Engineer: The target is 4a-hydroxytetrahydrobiopterin dehydratase from a Moraxellaceae bacterium: MPVCQPLAADARALLEAEARTQLALHRLQGWQLLQEGNCWRLLKTYPTASFAQALALAQRIGWLAEHENHHPELTIAWGRCTVAWWTTRLNGLHENDFLMASATDEVLFSGRDLS

The starting minibinder is: HHHHHHDEEIIEAALEEMKRRFGGGGAPPELEEEARRALREYRRAKMELKELMKKDASEYSPEEMAQYMEAFDALFESDALLDAIEMRLAAQ

A model of the two together, with the target as the first chain:
């Protein structure tokens, strides 16, 4: 099942209050809403033990992004990887960005189902 | 009456799936044991990370941060070992 849904022709960027409701609805821990200019973004920083691990995590997120054709901004530094989601067409947040945030958290587990 | 899931039943099921997908249903005992160790470590690390990630890393104590870093490293290492084991199964 794809994570993202097609944008409706009349889709609009979420208001801040709506975005905070989406955070609660998806139970997203460690994800922050930050505004850059007029664009709300959804960000999380994953601590890592090395630069190599930050790169490896970013690559897994990259594969998720290519599969969904919805791409984040990734910042990689020694000891951390920061991911930012937003919907460029809307210059802001859409429900898809919260679905991608949830999927990003799951990428850590490589998809091996040992439950 | 269903058997209760426990760690070893989960590990054995995962091992059998790996053997079916990559090794034609079989594997040398040594490779099986390597796979079991890696699967146990992967599952342990995954479960610990899921528990820790119920709150934001900015809220971690130094002990929790150390646990997070250990589990993160173990998850990536065990995943890499499992990939290598799958390749060895496929080459037999």
């Amino acid at each position: 099942m794809p994570v993202c849904q097609p944008l409706a022709a009349d889709a609009r960027a979420l208001l801040e209050a709506e975005a905070r409701t989406q955070l609660a609805l998806h139970r997203l821990q460690g994800w922050q809403l930050l505004q850059e200019g007029n664009c709300w973004r959804l960000l999380k920083t994953y601590p890592t033990a090395s630069f190599a691990q930050a790169l490896a995590l970013a690559q897994r997120i990259g594969w998720l992004a290519e599969h969904e054709n919805h791409h984040p901004e990734l910042t990689i530094a020694w000891g951390r990887c920061t991911v930012a989601w937003w919907t460029t067409r809307l210059n802001g947040l859409h429900e898809n960005d919260f679905l991608m945030a949830s999927a990003t958290d799951e990428v850590l587990f490589s998809g091996r189902d040992l439950s | 009456h269903h058997h209760h899931h426990h760690d070893e039943e989960i590990i054995e099921a995962a091992l059998e799936e790996m053997k079916r997908r990559f090794g034609g249903g079989g594997a040398p005992p040594e490779l099986e044991e390597e796979a079991r160790r890696a699967l146990r470590e992967y599952r342990r690390a995954k479960m610990e990370l899921k528990e820790l990630m119920k709150k934001d890393a900015s809220e971690y104590s130094p002990e929790e941060m150390a646990q997070y870093m250990e589990a993160f490293d173990a998850l990536f290492e065990s995943d890499a070992l499992l990939d290598a084991i799958e390749m060895r199964l496929a080459a037999q």

Analyst: Every structure and outcome here is a computed prediction, with nothing measured in a lab.

Engineer: What does Tyr42Phe/Lys55Arg/Met69Leu do to the binder?

Analyst: Predicted binding is stronger, and this mutant becomes the parent. On helix 2, Phe42 gives up the tyrosine's hydrogen bonds but still rests against target Phe109, Arg112 and Leu114. Loop residue 55 loses a marginal contact with target Gln29, while Leu69 on helix 3 keeps target Pro47 and Thr48 but leaves Ala49. These losses don't explain the gain, and no single edit can be credited.

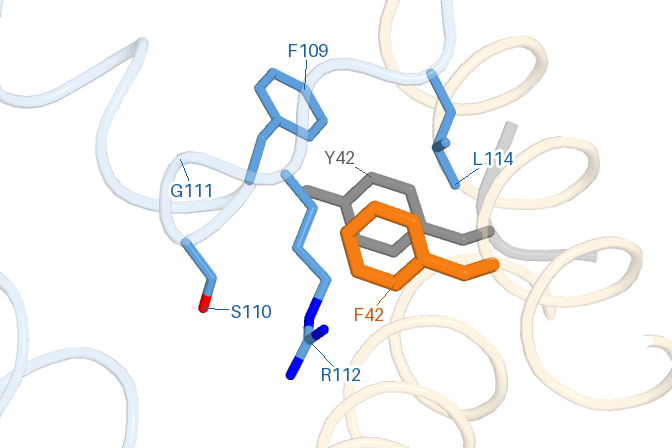
Tyr42Phe beside target Phe109, Ser110, Arg112 and Leu114, with the old side chain gray, the new one orange and the target's residues blue. Each close-up shows one of several predicted models, with close polar atoms joined by dashes; only those that persist from model to model count as bonds in the text.

Engineer: From that parent, what about Phe42Tyr/Tyr68Phe/Phe76Met?

Analyst: Computed binding goes down sharply, leaving no reliable model of the complex. In the parent, binder Tyr68 hydrogen-bonds to the backbone of target Pro47, and binder Phe76 covers target Ala56, Leu57 and Arg60. Since Tyr42 merely restores the starting residue, those helix 3 edits are the likelier causes.

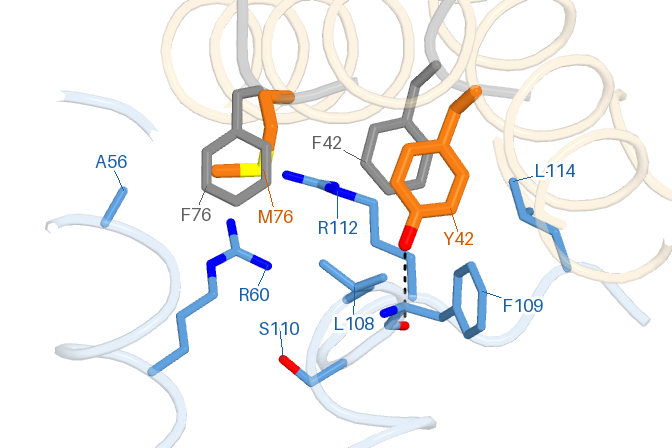
Phe42Tyr and Phe76Met with target Ala56, Arg60, Phe109, Arg112 and Leu114.

Engineer: And Ile10His, on helix 1?

Analyst: It is predicted to be tolerated, without displacing the parent. The side chain trades target Leu114 for neighboring Ser115, and binder Asp79 gains a backbone hydrogen bond to target Arg112. A hydrophobic residue seems optional here.

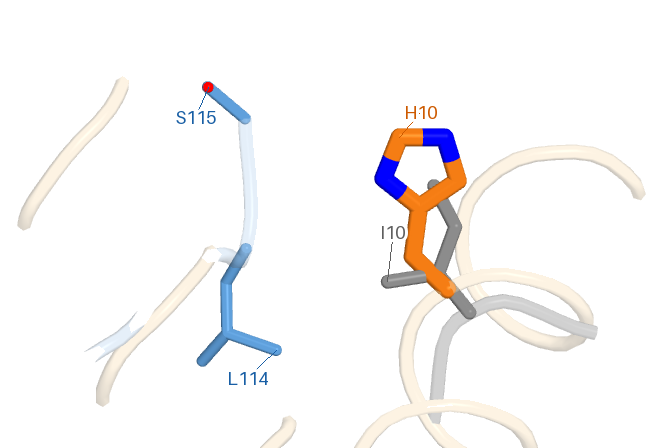
Ile10His near target Leu114 and Ser115.

Engineer: How does Leu82Tyr, on helix 3, fare?

Analyst: The modelled interaction gets much weaker. Leucine lies against target Arg112, whereas tyrosine finds no lasting partner. The binder shifts, pulling its Ile10 and Phe42 off target Leu114, and Phe42 off target Arg112 too, so the disturbance reaches other helices.

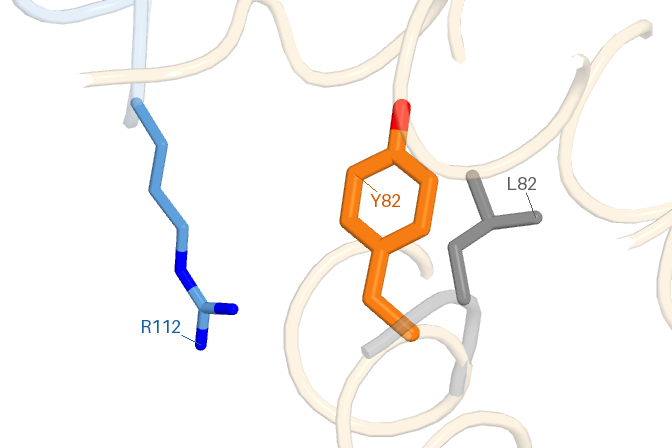
Leu82Tyr beside target Arg112.

Engineer: What happens with Ala57Leu/Phe76Pro/Leu82Ala?

Analyst: Predicted binding is far weaker, and the binder's placement becomes uncertain. In the parent, loop residue Ala57 touches target Pro47. Leucine might crowd that spot, and alanine at 82 offers target Arg112 less surface. Proline at 76 is a particular suspect because it interrupts a helix's backbone hydrogen bonding, though the effects can't be separated.

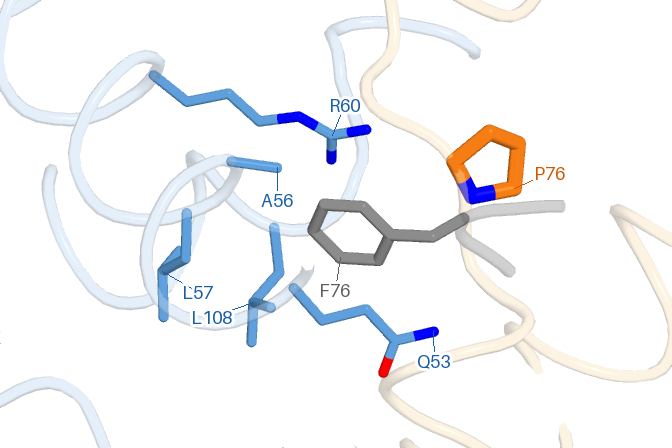
Phe76Pro, laid onto the parent's pose, with target Gln53, Ala56, Leu57 and Arg60.

Engineer: What about Met65Val, on helix 3?

Analyst: Computed binding goes down. Methionine reaches target Pro47, and valine doesn't hold that contact. The shorter, branched side chain probably can't span the distance to the proline ring.

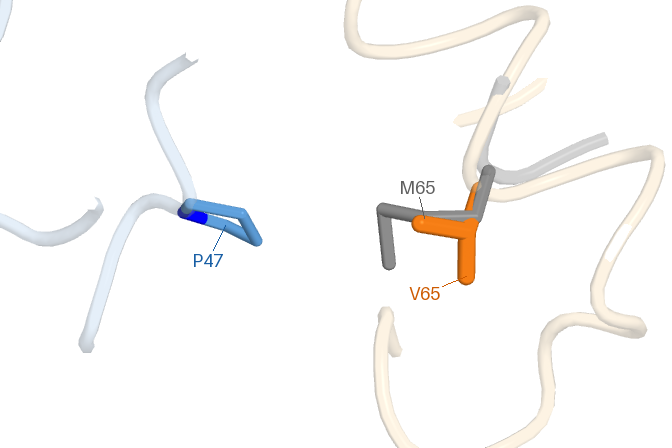
Met65Val beside target Pro47.

Engineer: And Lys54Glu/Phe76Ala/Asp79Ser?

Analyst: That combination is predicted to be damaging. Position 54, on helix 2, only grazes target Gln29 either way. Ala76 loses the packing against target Ala56, Leu57 and Arg60. Ser79 keeps a hydrogen bond to target Ser110 but, being uncharged, loses the salt bridges to target Arg60 and Arg112. Either loss could contribute.

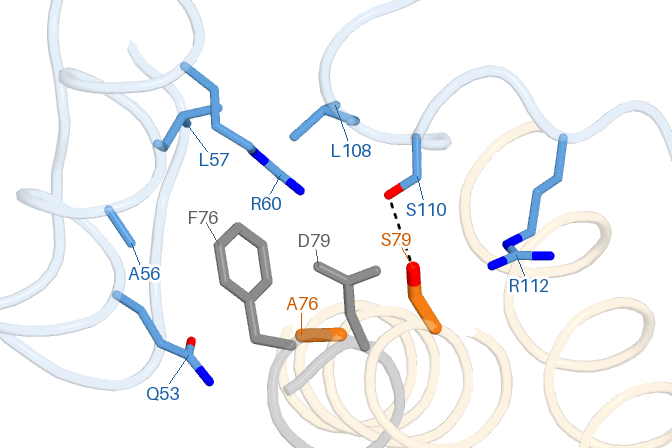
Asp79Ser and Phe76Ala with target Ala56, Leu57, Arg60, Ser110 and Arg112.

Engineer: What does Leu82Phe do?

Analyst: Predicted binding is about the same, so the parent stays. Phenylalanine preserves the packing against target Arg112, although binder Asp79 and Asp83 lose their salt bridges to it. Because this ring fits, tyrosine's trouble here may come from its added hydroxyl.

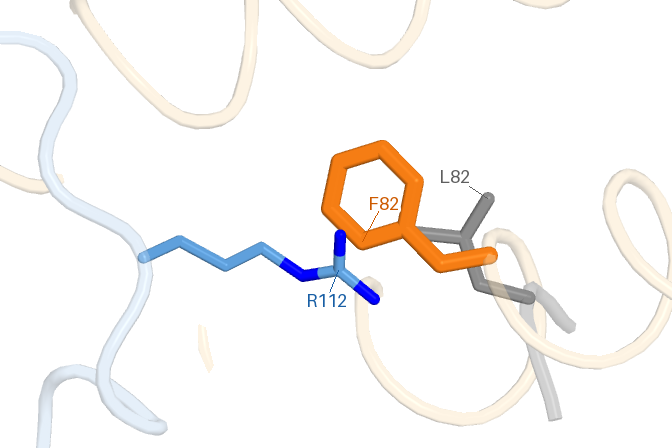
Leu82Phe beside target Arg112.

Engineer: How about Leu69Phe/Asp73Glu, both on helix 3?

Analyst: The modelled interaction gets weaker. Phe69 keeps target Pro47 and Thr48 and adds Ala49, but Glu73 only brushes target Gln53, where aspartate makes a hydrogen bond. The longer acid may be poorly positioned, though the bulkier ring could also cost something.

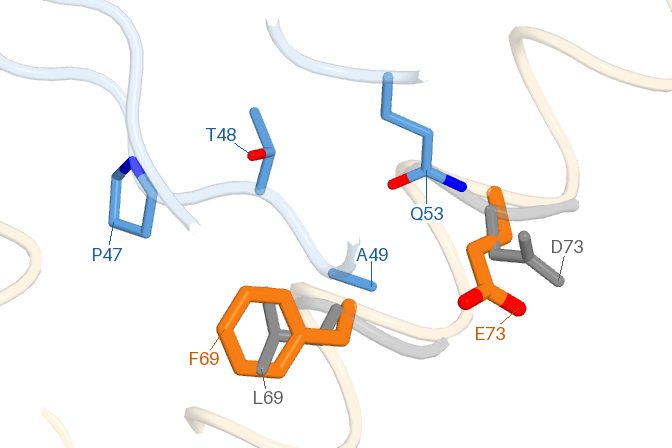
Leu69Phe and Asp73Glu with target Pro47, Thr48, Ala49 and Gln53.

Engineer: What comes of Phe42Tyr/Tyr68Phe/Leu75Phe?

Analyst: Computed binding drops steeply, with no trustworthy arrangement to inspect. The parent's Leu75, on helix 3, sits against target Leu108 and Phe109, where a rigid ring might not fit. However, the other two edits also appear in an earlier mutant that fares badly, so Leu75Phe need not be responsible.

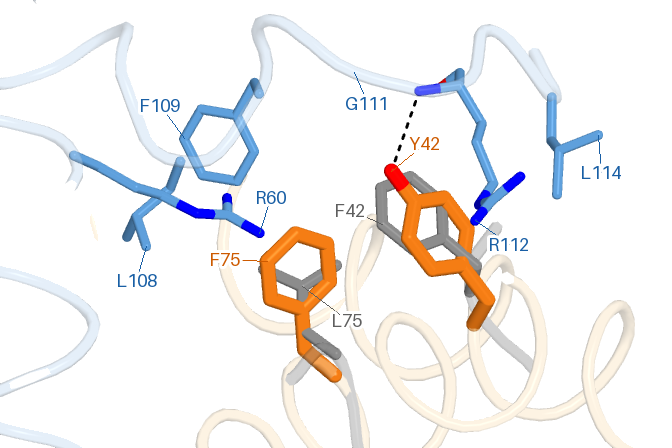
Phe42Tyr and Leu75Phe with target Leu108, Phe109, Arg112 and Leu114.

Engineer: And Tyr68Phe/Phe72Arg?

Analyst: The pair is predicted to be severely damaging, and no convincing complex emerges. The parent's Phe72, on helix 3, nestles among target Thr48, Gln53, Leu57 and Leu108, a partly hydrophobic site that may resist a charge. Every mutant carrying Tyr68Phe fares badly, suggesting that the hydroxyl's bond to target Pro47 matters, but that edit never appears alone.

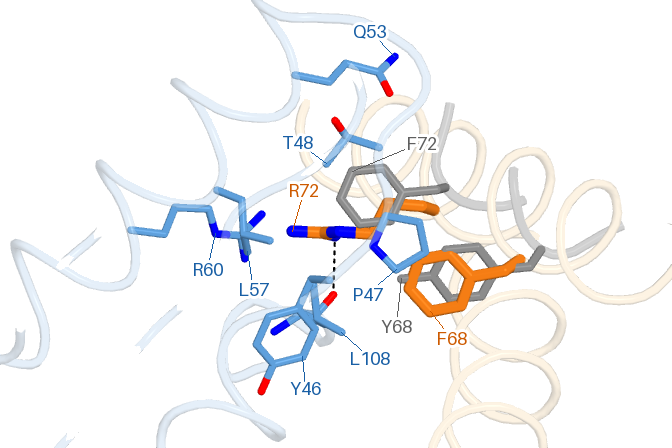
Phe72Arg and Tyr68Phe with target Pro47, Thr48, Gln53, Leu57 and Leu108.

Engineer: What about Asp79Tyr, on helix 3?

Analyst: Predicted binding is much weaker. Aspartate pairs with target Arg60 and Arg112 and hydrogen-bonds to target Ser110. Tyrosine instead leans on Arg60 and bonds to the backbone of target Leu108. The binder moves, and its Phe42 and Arg43 lose contacts with target Leu114. A small acid seems to suit this positively charged spot better than a bulky neutral ring.

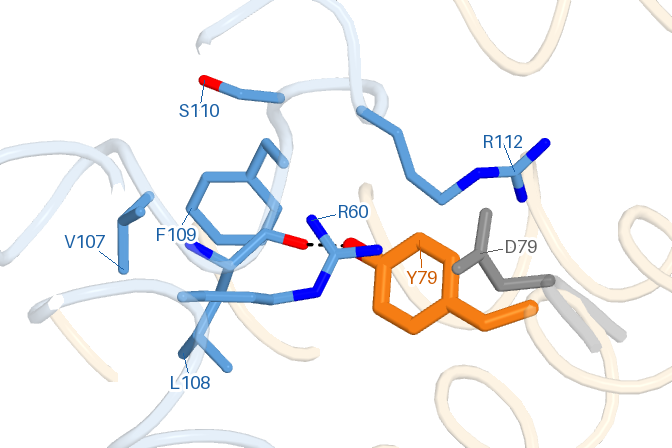
Asp79Tyr with target Arg60, Leu108, Ser110 and Arg112.

Engineer: How does Phe42Asn/Lys46Asn/Lys50Ile, along helix 2, turn out?

Analyst: The modelled interaction gets far weaker, and the new contacts are too uncertain to read. All three parent residues press against target Phe109, and binder Lys46 also hydrogen-bonds to the backbone of target Arg112. The shorter replacements probably strip away the nonpolar surface supplied by the ring and the long lysine stems.

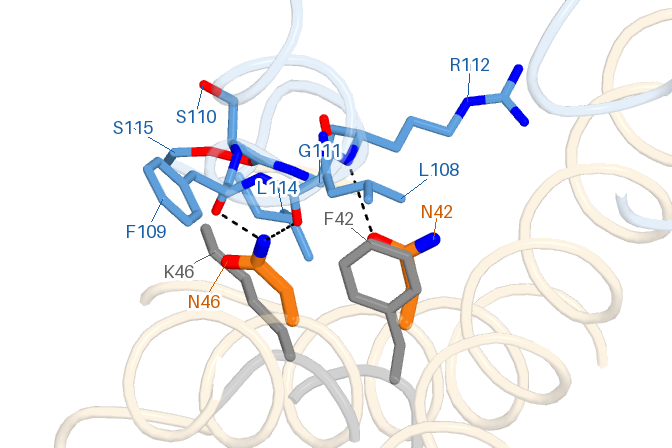
Lys46Asn and Phe42Asn with target Phe109, Arg112 and Leu114.

Engineer: And Phe76Ile/Glu86Thr, on helix 3?

Analyst: Computed binding holds roughly level, and the parent is kept. Ile76 retains only target Ala56, and Thr86 loses the salt bridge to target Arg112. The binder also shifts, taking its Ile10 and Phe42 off target Leu114. The contacts don't explain why this costs so little, but neither replaced residue looks essential.

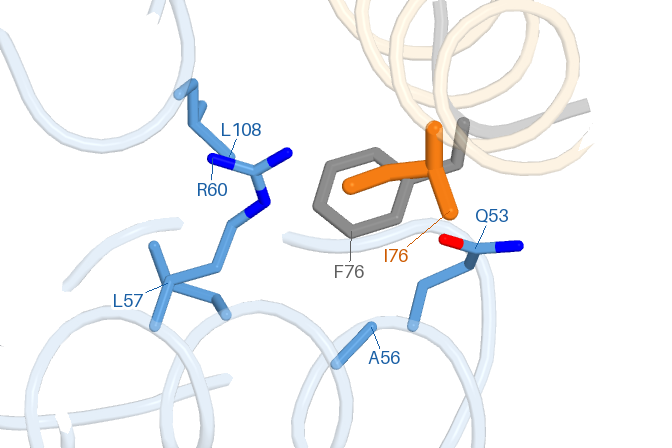
Phe76Ile with target Gln53, Ala56, Leu57 and Arg60.

Engineer: What does Asp73Asn/Phe76Glu do?

Analyst: It is predicted to be advantageous and becomes the parent. Asn73 keeps the hydrogen bond to target Gln53, and Glu76 exchanges the ring's packing for another bond to that glutamine. Elsewhere, binder Lys46 gains a bond to the backbone of target Asp113, and binder Lys54 settles against target Gln29. Binder Asp56 leaves target Gly30, and binder Asp79 loses its bridge to target Arg60. Glutamine both donates and accepts hydrogen bonds, so an amide and an acid may complement it, though neither edit is isolated.

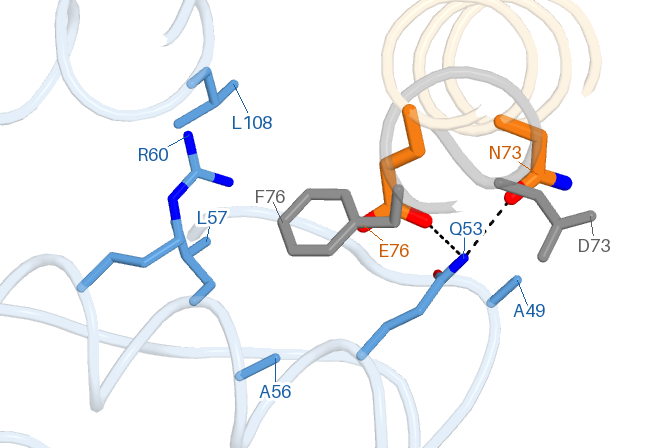
Phe76Glu and Asp73Asn with target Gln53, Ala56, Leu57 and Arg60.

Engineer: On that parent, what about Phe72Tyr?

Analyst: Computed binding goes up, and the edit is carried forward. Both rings contact target Thr48, Gln53 and Leu108. The hydroxyl may suit the site's polar edge, but no new hydrogen bond appears, so the reason remains open.

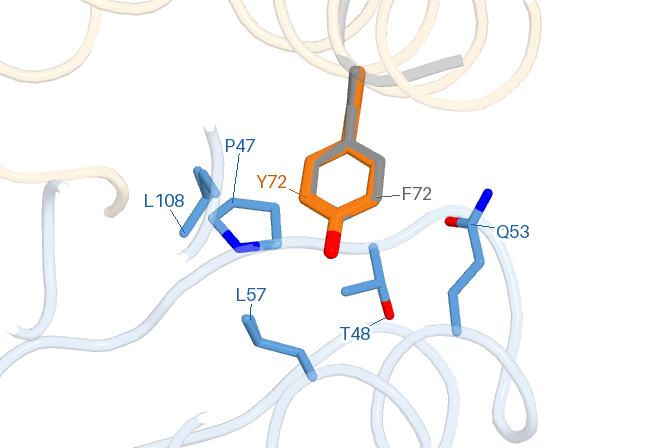
Phe72Tyr with target Thr48, Gln53 and Leu108.

Engineer: Which design is best overall?

Analyst: That last mutant, with a confidently modelled interface and far stronger predicted binding than the start. It carries Tyr42Phe/Lys55Arg/Met69Leu/Phe72Tyr/Asp73Asn/Phe76Glu, giving: HHHHHHDEEIIEAALEEMKRRFGGGGAPPELEEEARRALREFRRAKMELKELMKRDASEYSPEEMAQYLEAYNALEESDALLDAIEMRLAAQ

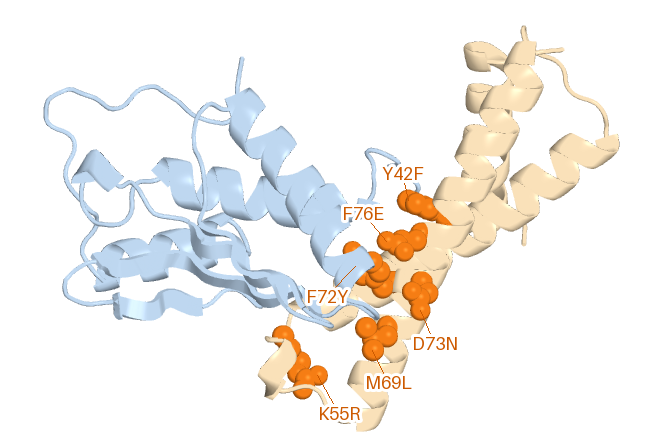
The final complex, with the target pale blue, the binder pale orange and side chains that differ from the start as orange spheres.

Engineer: So what does this target want from a binder?

Analyst: The predictions favor an interface carried by helices 2 and 3. On helix 2, that means an aromatic ring at 42 and long side chains at 46 and 50 around target Phe109, though these are only tested together. On helix 3, they favor methionine's reach at 65 and probably tyrosine at 68 for target Pro47, plus an aromatic at 72, preferably tyrosine. Asn73 and Glu76 together suit target Gln53, while a small acid at 79 and leucine or phenylalanine at 82 suit target Arg112. Binder positions 10 and 86 appear more forgiving.

The predictions disfavor valine at 65 and tyrosine at 79 or 82. With less certainty, because the edits come in combinations, they also argue against removing the hydroxyl at 68, placing arginine at 72, lengthening the acid at 73 or putting proline inside helix 3.